Mutations in a minibinder directed at glutathione peroxidase

Target sequence, annotated as glutathione peroxidase or a domain of it: MAVKDLVNNSIDENTVTIFSKSWCPHCKAAKALFEAKYPDVQKKIFELDLMDEGAEIQNYLYEKTGQRTVPNVFVKKEHIGGNDDTQAANKSGKLQTLINA

Starting sequence of the 83-residue minibinder: SREAILRFLERVANDRELFEREFEGYSPEIKRRTLKAKEQGRFLPMAREIILANPKVKSLEDAFEMVAIFISDRLKAEEEANR

The two are predicted to dock like this:
Amino acid sequence: MAVKDLVNNSIDENTVTIFSKSWCPHCKAAKALFEAKYPDVQKKIFELDLMDEGAEIQNYLYEKTGQRTVPNVFVKKEHIGGNDDTQAANKSGKLQTLINA
Amino acid sequence: SREAILRFLERVANDRELFEREFEGYSPEIKRRTLKAKEQGRFLPMAREIILANPKVKSLEDAFEMVAIFISDRLKAEEEANR
């Protein structure tokens, strides 16, 4: 399966999609936010450092979004950004609005 | 390999064009802090410390991202401690 299809299908099919690396403290923080605030929401998490396709996925995400780094977070098909963007979107009520919409 | 990763990071520390290219798509704050570390002569020593402490890192891409994030976080903490 092409990396593009894997990424786009995952974003389309899940309320929350997080592209992560298992060692990353910013990724752990973003995952923790969604687990604490939205435990029952359908989520897909990719640990790119543990996948053979991880580098290809990350290159595609850069092409798609302009963001090269993890975490790379999508909610209801919308690109949220990294952990700082995710925490800010939570604080502003944006995550709740997107998820309830 | 770890040796290949460390040689790559040494090249990045010593080549301005490669440094700039590798930070394309990173946030302005990460770029600013890692550049500050490079200007202070701290990038390569910190990068070596990070890689040696994290033996599970396998690829050049993962190694570079880890180094960029960890160096940026360390400098952020220093900036806040100095306020």

The site comprised target K21, W23, C24, P25 and H26, a helical stretch including A55, Q58 and N59, and a loop bearing R68, T69 and V70. The binder met it with helix 5 and with a loop at positions 24 to 26. All structures and changes in binding were computed, and none was confirmed by measurement. Each trial mutated the incumbent, the best binder design up to that point.

Trial 1 combined G25→S + E61→Q + E65→Y. Binder G25 shared a backbone hydrogen bond with target R68, and E61 grazed target K21. Binder E65 formed a salt bridge with target K21, packed against W23 and T69, and hydrogen-bonded to Q58 and the V70 backbone. Introducing these mutations gave a steep decline in predicted binding. The variant could not be placed reliably on the target. Losing the well-connected E65 carboxylate was a plausible cause, although that mutation was not tested alone.

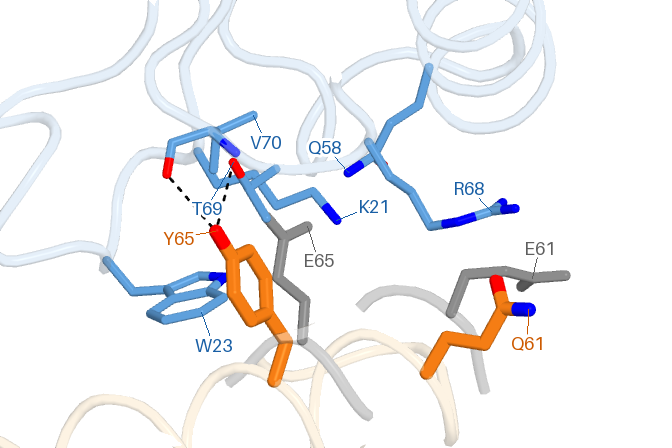
Binder E65→Y and E61→Q, with old side chains in gray, new ones in orange, and target K21, W23, Q58, R68, T69 and V70 in blue. In every panel, a dashed line is a polar contact in that particular model; the text goes by what most predictions agree on, which may be fewer bonds.

Trial 2 made G25→N + Y26→S + M66→L. Binder G25 bonded to the backbone of target R68, Y26 lay against target R68 and T69, and M66 against target W23. When binding was modelled, the result was a large loss relative to the incumbent. No dependable bound arrangement emerged. Serine lacks tyrosine's broad packing surface, and the loop may have needed glycine's flexibility, but the effects could not be separated.

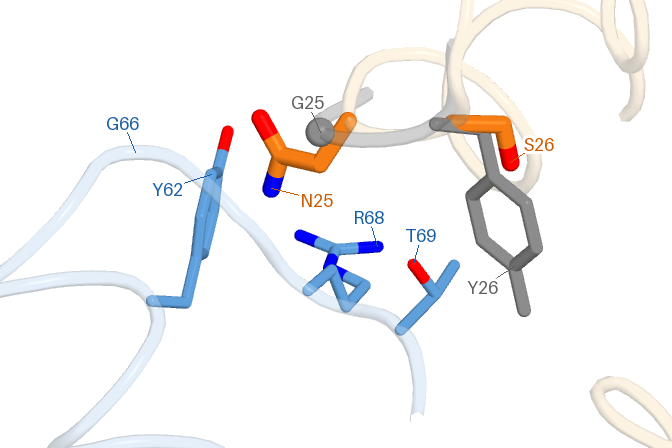
Binder G25→N and Y26→S, laid onto the earlier design's pose, with target Y62, G66, R68 and T69.

Trial 3 tested I69→M in helix 5, where isoleucine touched target W23 and H26. Under this mutation, predicted binding was better, and the variant became the incumbent. Methionine kept those contacts and also reached target C24. Its longer, flexible side chain probably followed this surface more closely than the β-branched isoleucine.

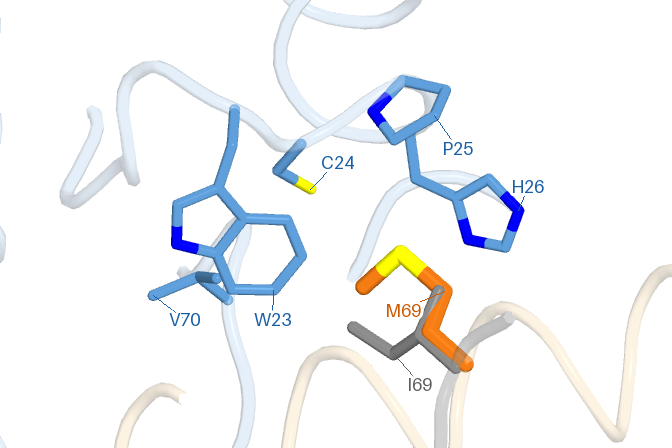
Binder I69→M with target W23, C24, P25, H26 and V70.

Trial 4 combined R2→L + E24→R + E61→Q. Binder R2, in helix 1, had no lasting target contact, E24 made a backbone hydrogen bond to target R68, and E61 now brushed target A55 and N59. Binding was expected to increase relative to the incumbent, and all three mutations were carried forward. Binder L2 stayed off the interface and R24 kept the backbone bond, while Q61 packed against target A55 and hydrogen-bonded to N59. The neutral amide may have suited that helix better than a carboxylate, though the gain belonged to the set.

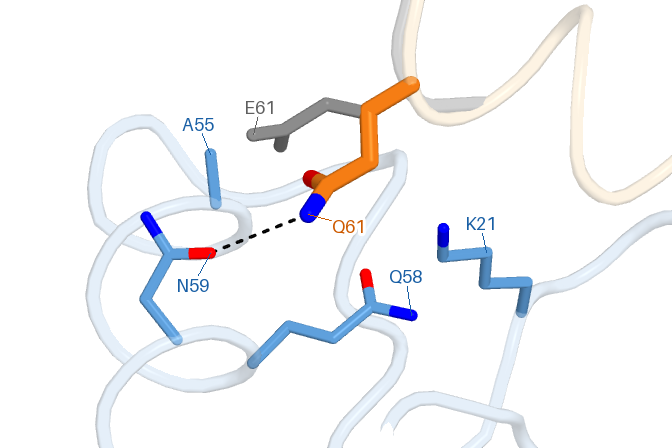
Binder E61→Q with target K21, A55, Q58 and N59.

Trial 5 made Q61→I + M69→Y + F70→H. Binder Q61 engaged target A55 and N59, M69 covered target W23, C24 and H26, and F70 rested on target W23 and P25. Introducing the set produced no clear shift in predicted binding, and the incumbent stood. Binder I61 packed against target A55 and Q58, Y69 kept methionine's partners and added a hydrogen bond to the target V70 backbone, and D62 gained contact with target D49. Binder H70 had no steady partner, so gains and losses may have cancelled.

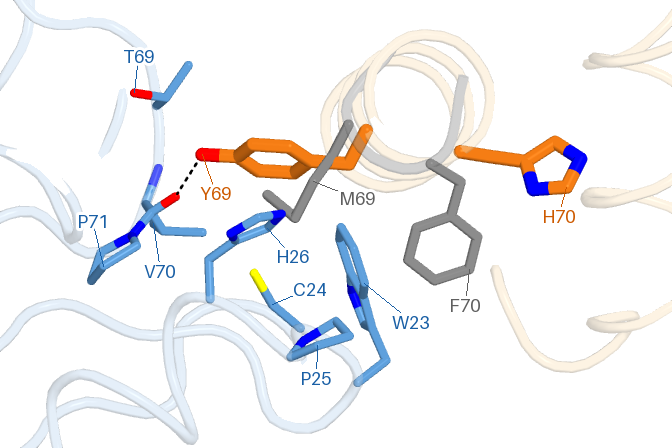
Binder M69→Y and F70→H with target W23, C24, P25, H26, T69, V70 and P71.

Trial 6 tested Y26→F + Q61→E + M69→I. The old residues touched, respectively, target R68 and T69, target A55 and N59, and target W23, C24 and H26. Under these mutations, predicted binding was far worse. Binder F26 packed as tyrosine had, but E61 disengaged, I69 retained only target W23, and E65 lost its packing against target T69. The contacts implicated the two reversions more than the missing hydroxyl.

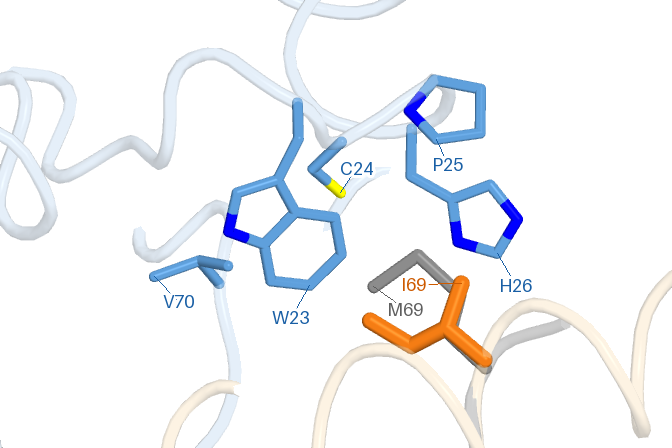
Binder M69→I with target W23, C24, P25, H26 and V70.

Trial 7 introduced I30→M at a helix 3 position with no persistent target contact. Binding was expected to increase over the incumbent, and the mutation was kept. Binder M30 also stayed off the target, while Q61 gained a hydrogen bond to target Q58 and ceased packing against A55. An adjustment within the binder was possible, but the contacts did not clearly explain the gain.

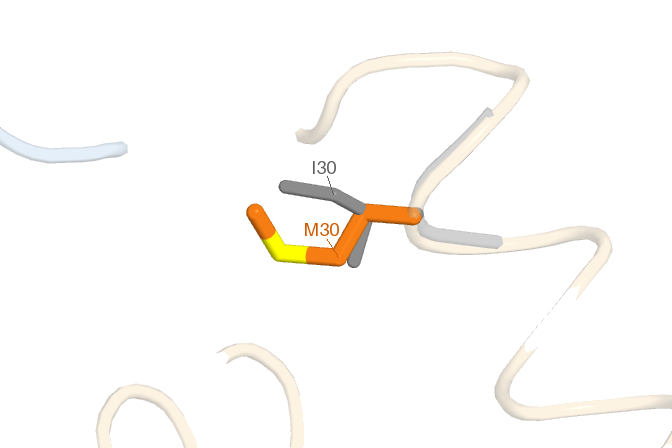
Binder I30→M, with no target residue close enough to draw.

Trial 8 made L75→I at a helix 5 position that did not engage the target. Introducing it brought no appreciable shift in computed binding, and it was not retained. Isoleucine likewise made no steady contact, consistent with a conservative exchange outside the interface.

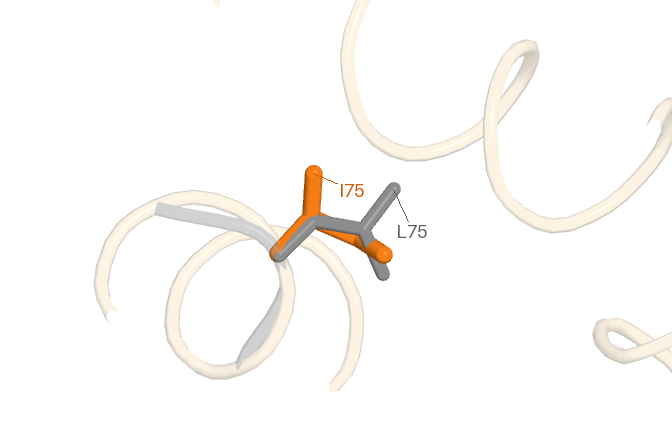
Binder L75→I, with no target residue within drawing range.

Trial 9 combined F23→L + R33→Q + A53→K in helices 2, 3 and 4, none at a position in steady contact with the target. When binding was modelled, the result was parity with the incumbent, which remained in place. The new residues also found no target partners, which probably accounted for the tolerance.

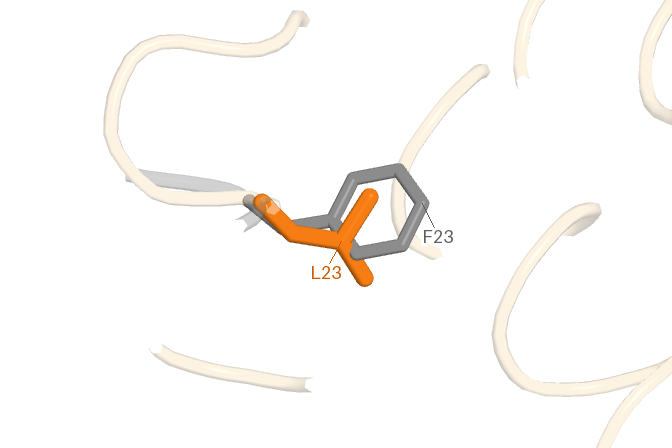
Binder F23→L, with no target residue near enough to show.

Trial 10 tested K38→F in helix 3, where lysine had no regular target partner. Under this mutation, predicted binding was worse. Phenylalanine had no partner either, so the contacts left the loss unexplained. Exchanging a charged side chain for a bulky aromatic one may have disturbed the binder's own fold.

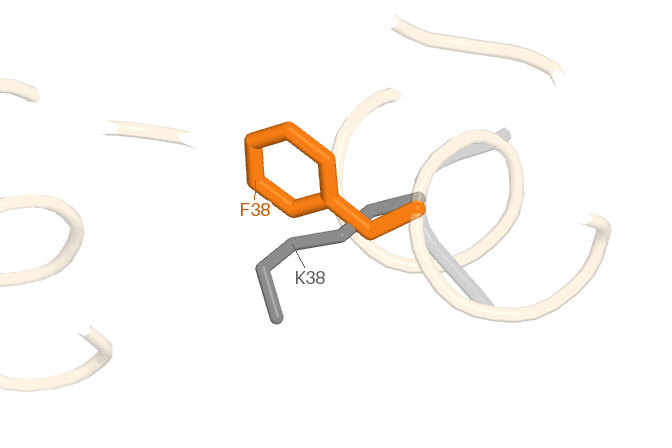
Binder K38→F, with no target residue close enough to draw.

Trial 11 made D73→Q in helix 5, where aspartate packed against target H26 and hydrogen-bonded to it. Binding was expected to fall sharply relative to the incumbent. Glutamine lost H26 and only skimmed target P25. This single mutation suggested that the short, negatively charged side chain matched the histidine ring in a way that a longer, neutral amide could not.

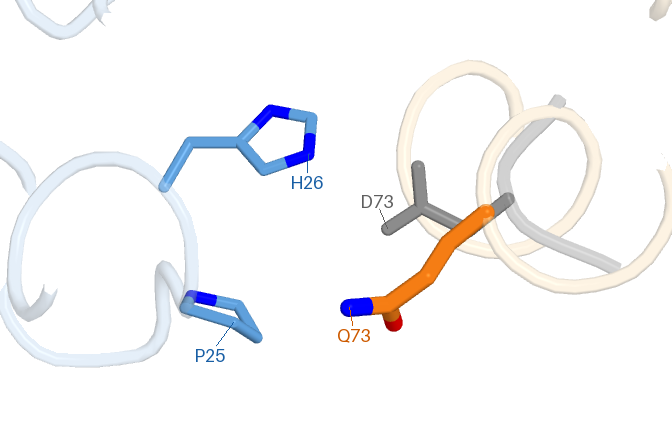
Binder D73→Q with target P25 and H26.

Trial 12 examined A53→K alone, at a helix 4 position outside the interface. Introducing it gave essentially no shift in predicted binding, and the incumbent was unchanged. Lysine formed no lasting target contact, in agreement with trial 9.

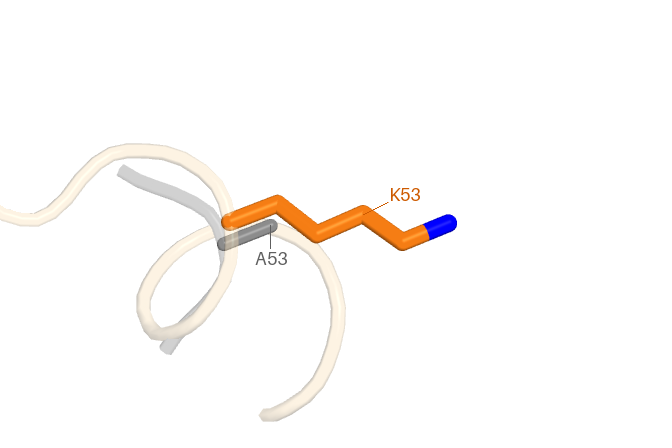
Binder A53→K, with no target residue within drawing range.

Trial 13 combined R24→K + M69→I + F70→L. Binder R24 made its backbone bond to target R68, M69 by now touched target W23, C24, P25 and H26, and F70 lay on target W23 and P25. When binding was modelled, the result was a loss relative to the incumbent. Binder K24 preserved the bond, but I69 reached only target W23 and H26, and L70 only P25. Packing also lapsed between binder D62 and target K21, and between binder E65 and target W23. The shorter-reaching side chains at 69 and 70 probably loosened the seating of helix 5.

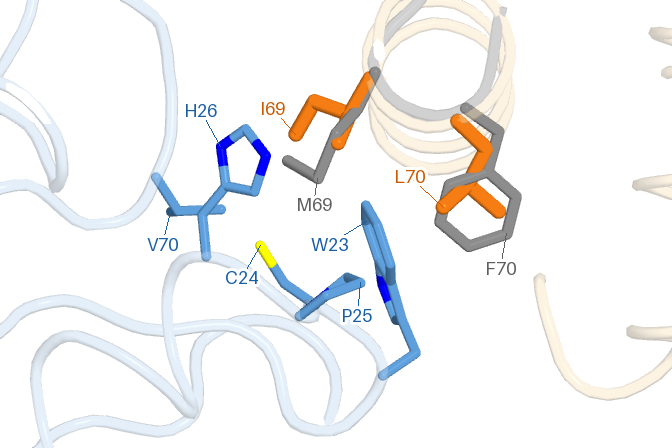
Binder M69→I and F70→L with target W23, C24, P25, H26 and V70.

Trial 14 tested E49→S in helix 4, where glutamate lacked a stable target contact. Under this mutation, computed binding was essentially unaffected, and it was not carried forward. Serine also stayed clear of the target, suggesting that this charge contributed little.

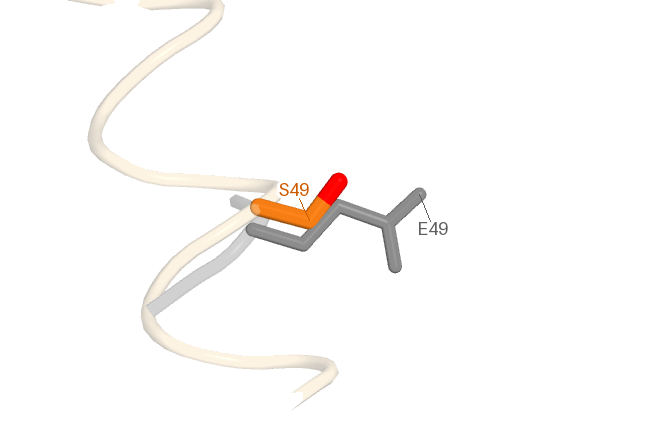
Binder E49→S, with no target residue near enough to show.

Trial 15 made Y26→W + Q61→E + M66→Y. Binder Y26 packed against target R68 and T69, Q61 hydrogen-bonded to target Q58, and M66 leaned on target W23. Binding was expected to decrease greatly relative to the incumbent. The modelled complex was too uncertain for contacts to be assigned. Larger rings may have crowded the interface, and the restored charge at 61 may have added to the cost.

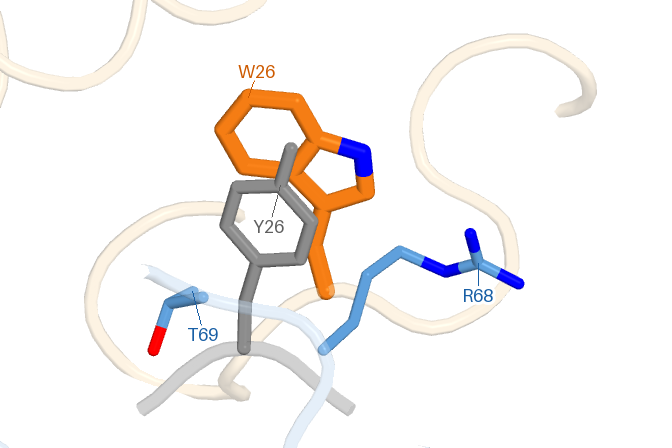
Binder Y26→W with target R68 and T69.

Trial 16 combined R24→K + M69→F + L75→V. Binder R24 held the backbone bond to target R68, M69 spanned target W23 through H26, and L75 had no steady partner. Introducing these mutations gave a decline in predicted binding. Binder K24 kept the bond, V75 stayed off the target, and Q61 regained target A55, while F69 touched target W23, P25 and H26 but missed C24. The rigid ring may have fitted less well than methionine, although K24 or the weak helix former valine could also have been responsible.

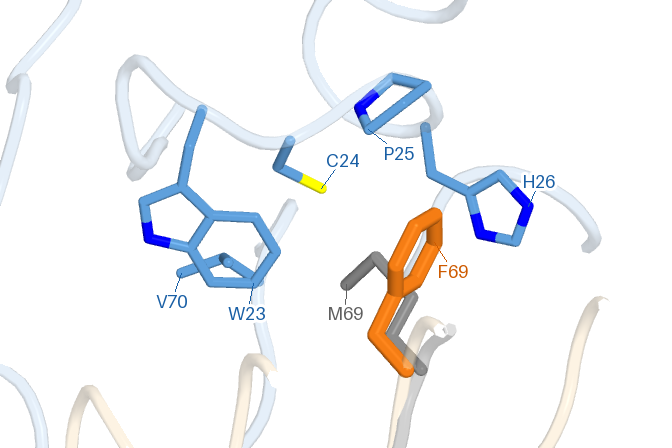
Binder M69→F with target W23, C24, P25, H26 and V70.

The best design overall was the incumbent from trial 7, which carried R2→L + E24→R + I30→M + E61→Q + I69→M and was predicted to bind far better than the starting design.

Final sequence: SLEAILRFLERVANDRELFEREFRGYSPEMKRRTLKAKEQGRFLPMAREIILANPKVKSLQDAFEMVAMFISDRLKAEEEANR

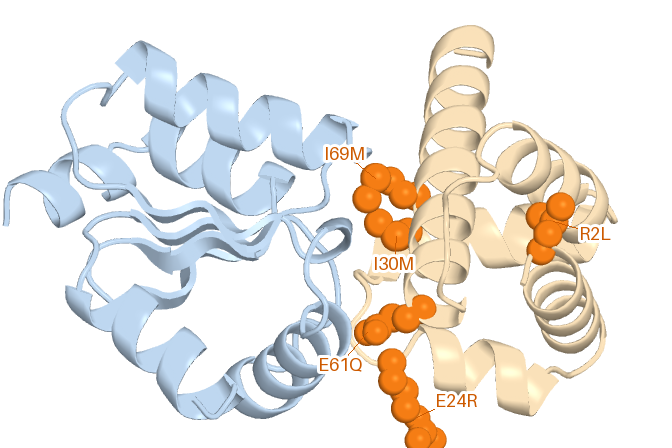
The whole final complex, with the target in pale blue, the binder in pale orange, and side chains that differ from the start as orange spheres.

The predictions favored a binder whose helix 5 laid hydrophobic M66, M69 and F70 around target W23, flanked by acidic residues: D62 and E65 paired with target K21, and D73 with target H26. Single mutations gave the clearest interface evidence, supporting methionine over isoleucine at 69 and aspartate over glutamine at 73. Reaching target C24 appeared useful, since tyrosine at 69 also did so in a variant that held level, even with histidine at 70. Combined mutations pointed, less firmly, to a neutral residue such as glutamine at 61, facing target Q58 and N59, and to keeping binder G25 and Y26 against the target loop at R68 and T69, where position 24 contributed a backbone bond.

The predictions disfavored combinations that replaced binder E65, G25, Y26 or M66, restored glutamate at 61, or placed isoleucine or phenylalanine at 69. Away from the interface most of the tested changes were tolerated, but methionine was favored at 30 and phenylalanine was best avoided at 38.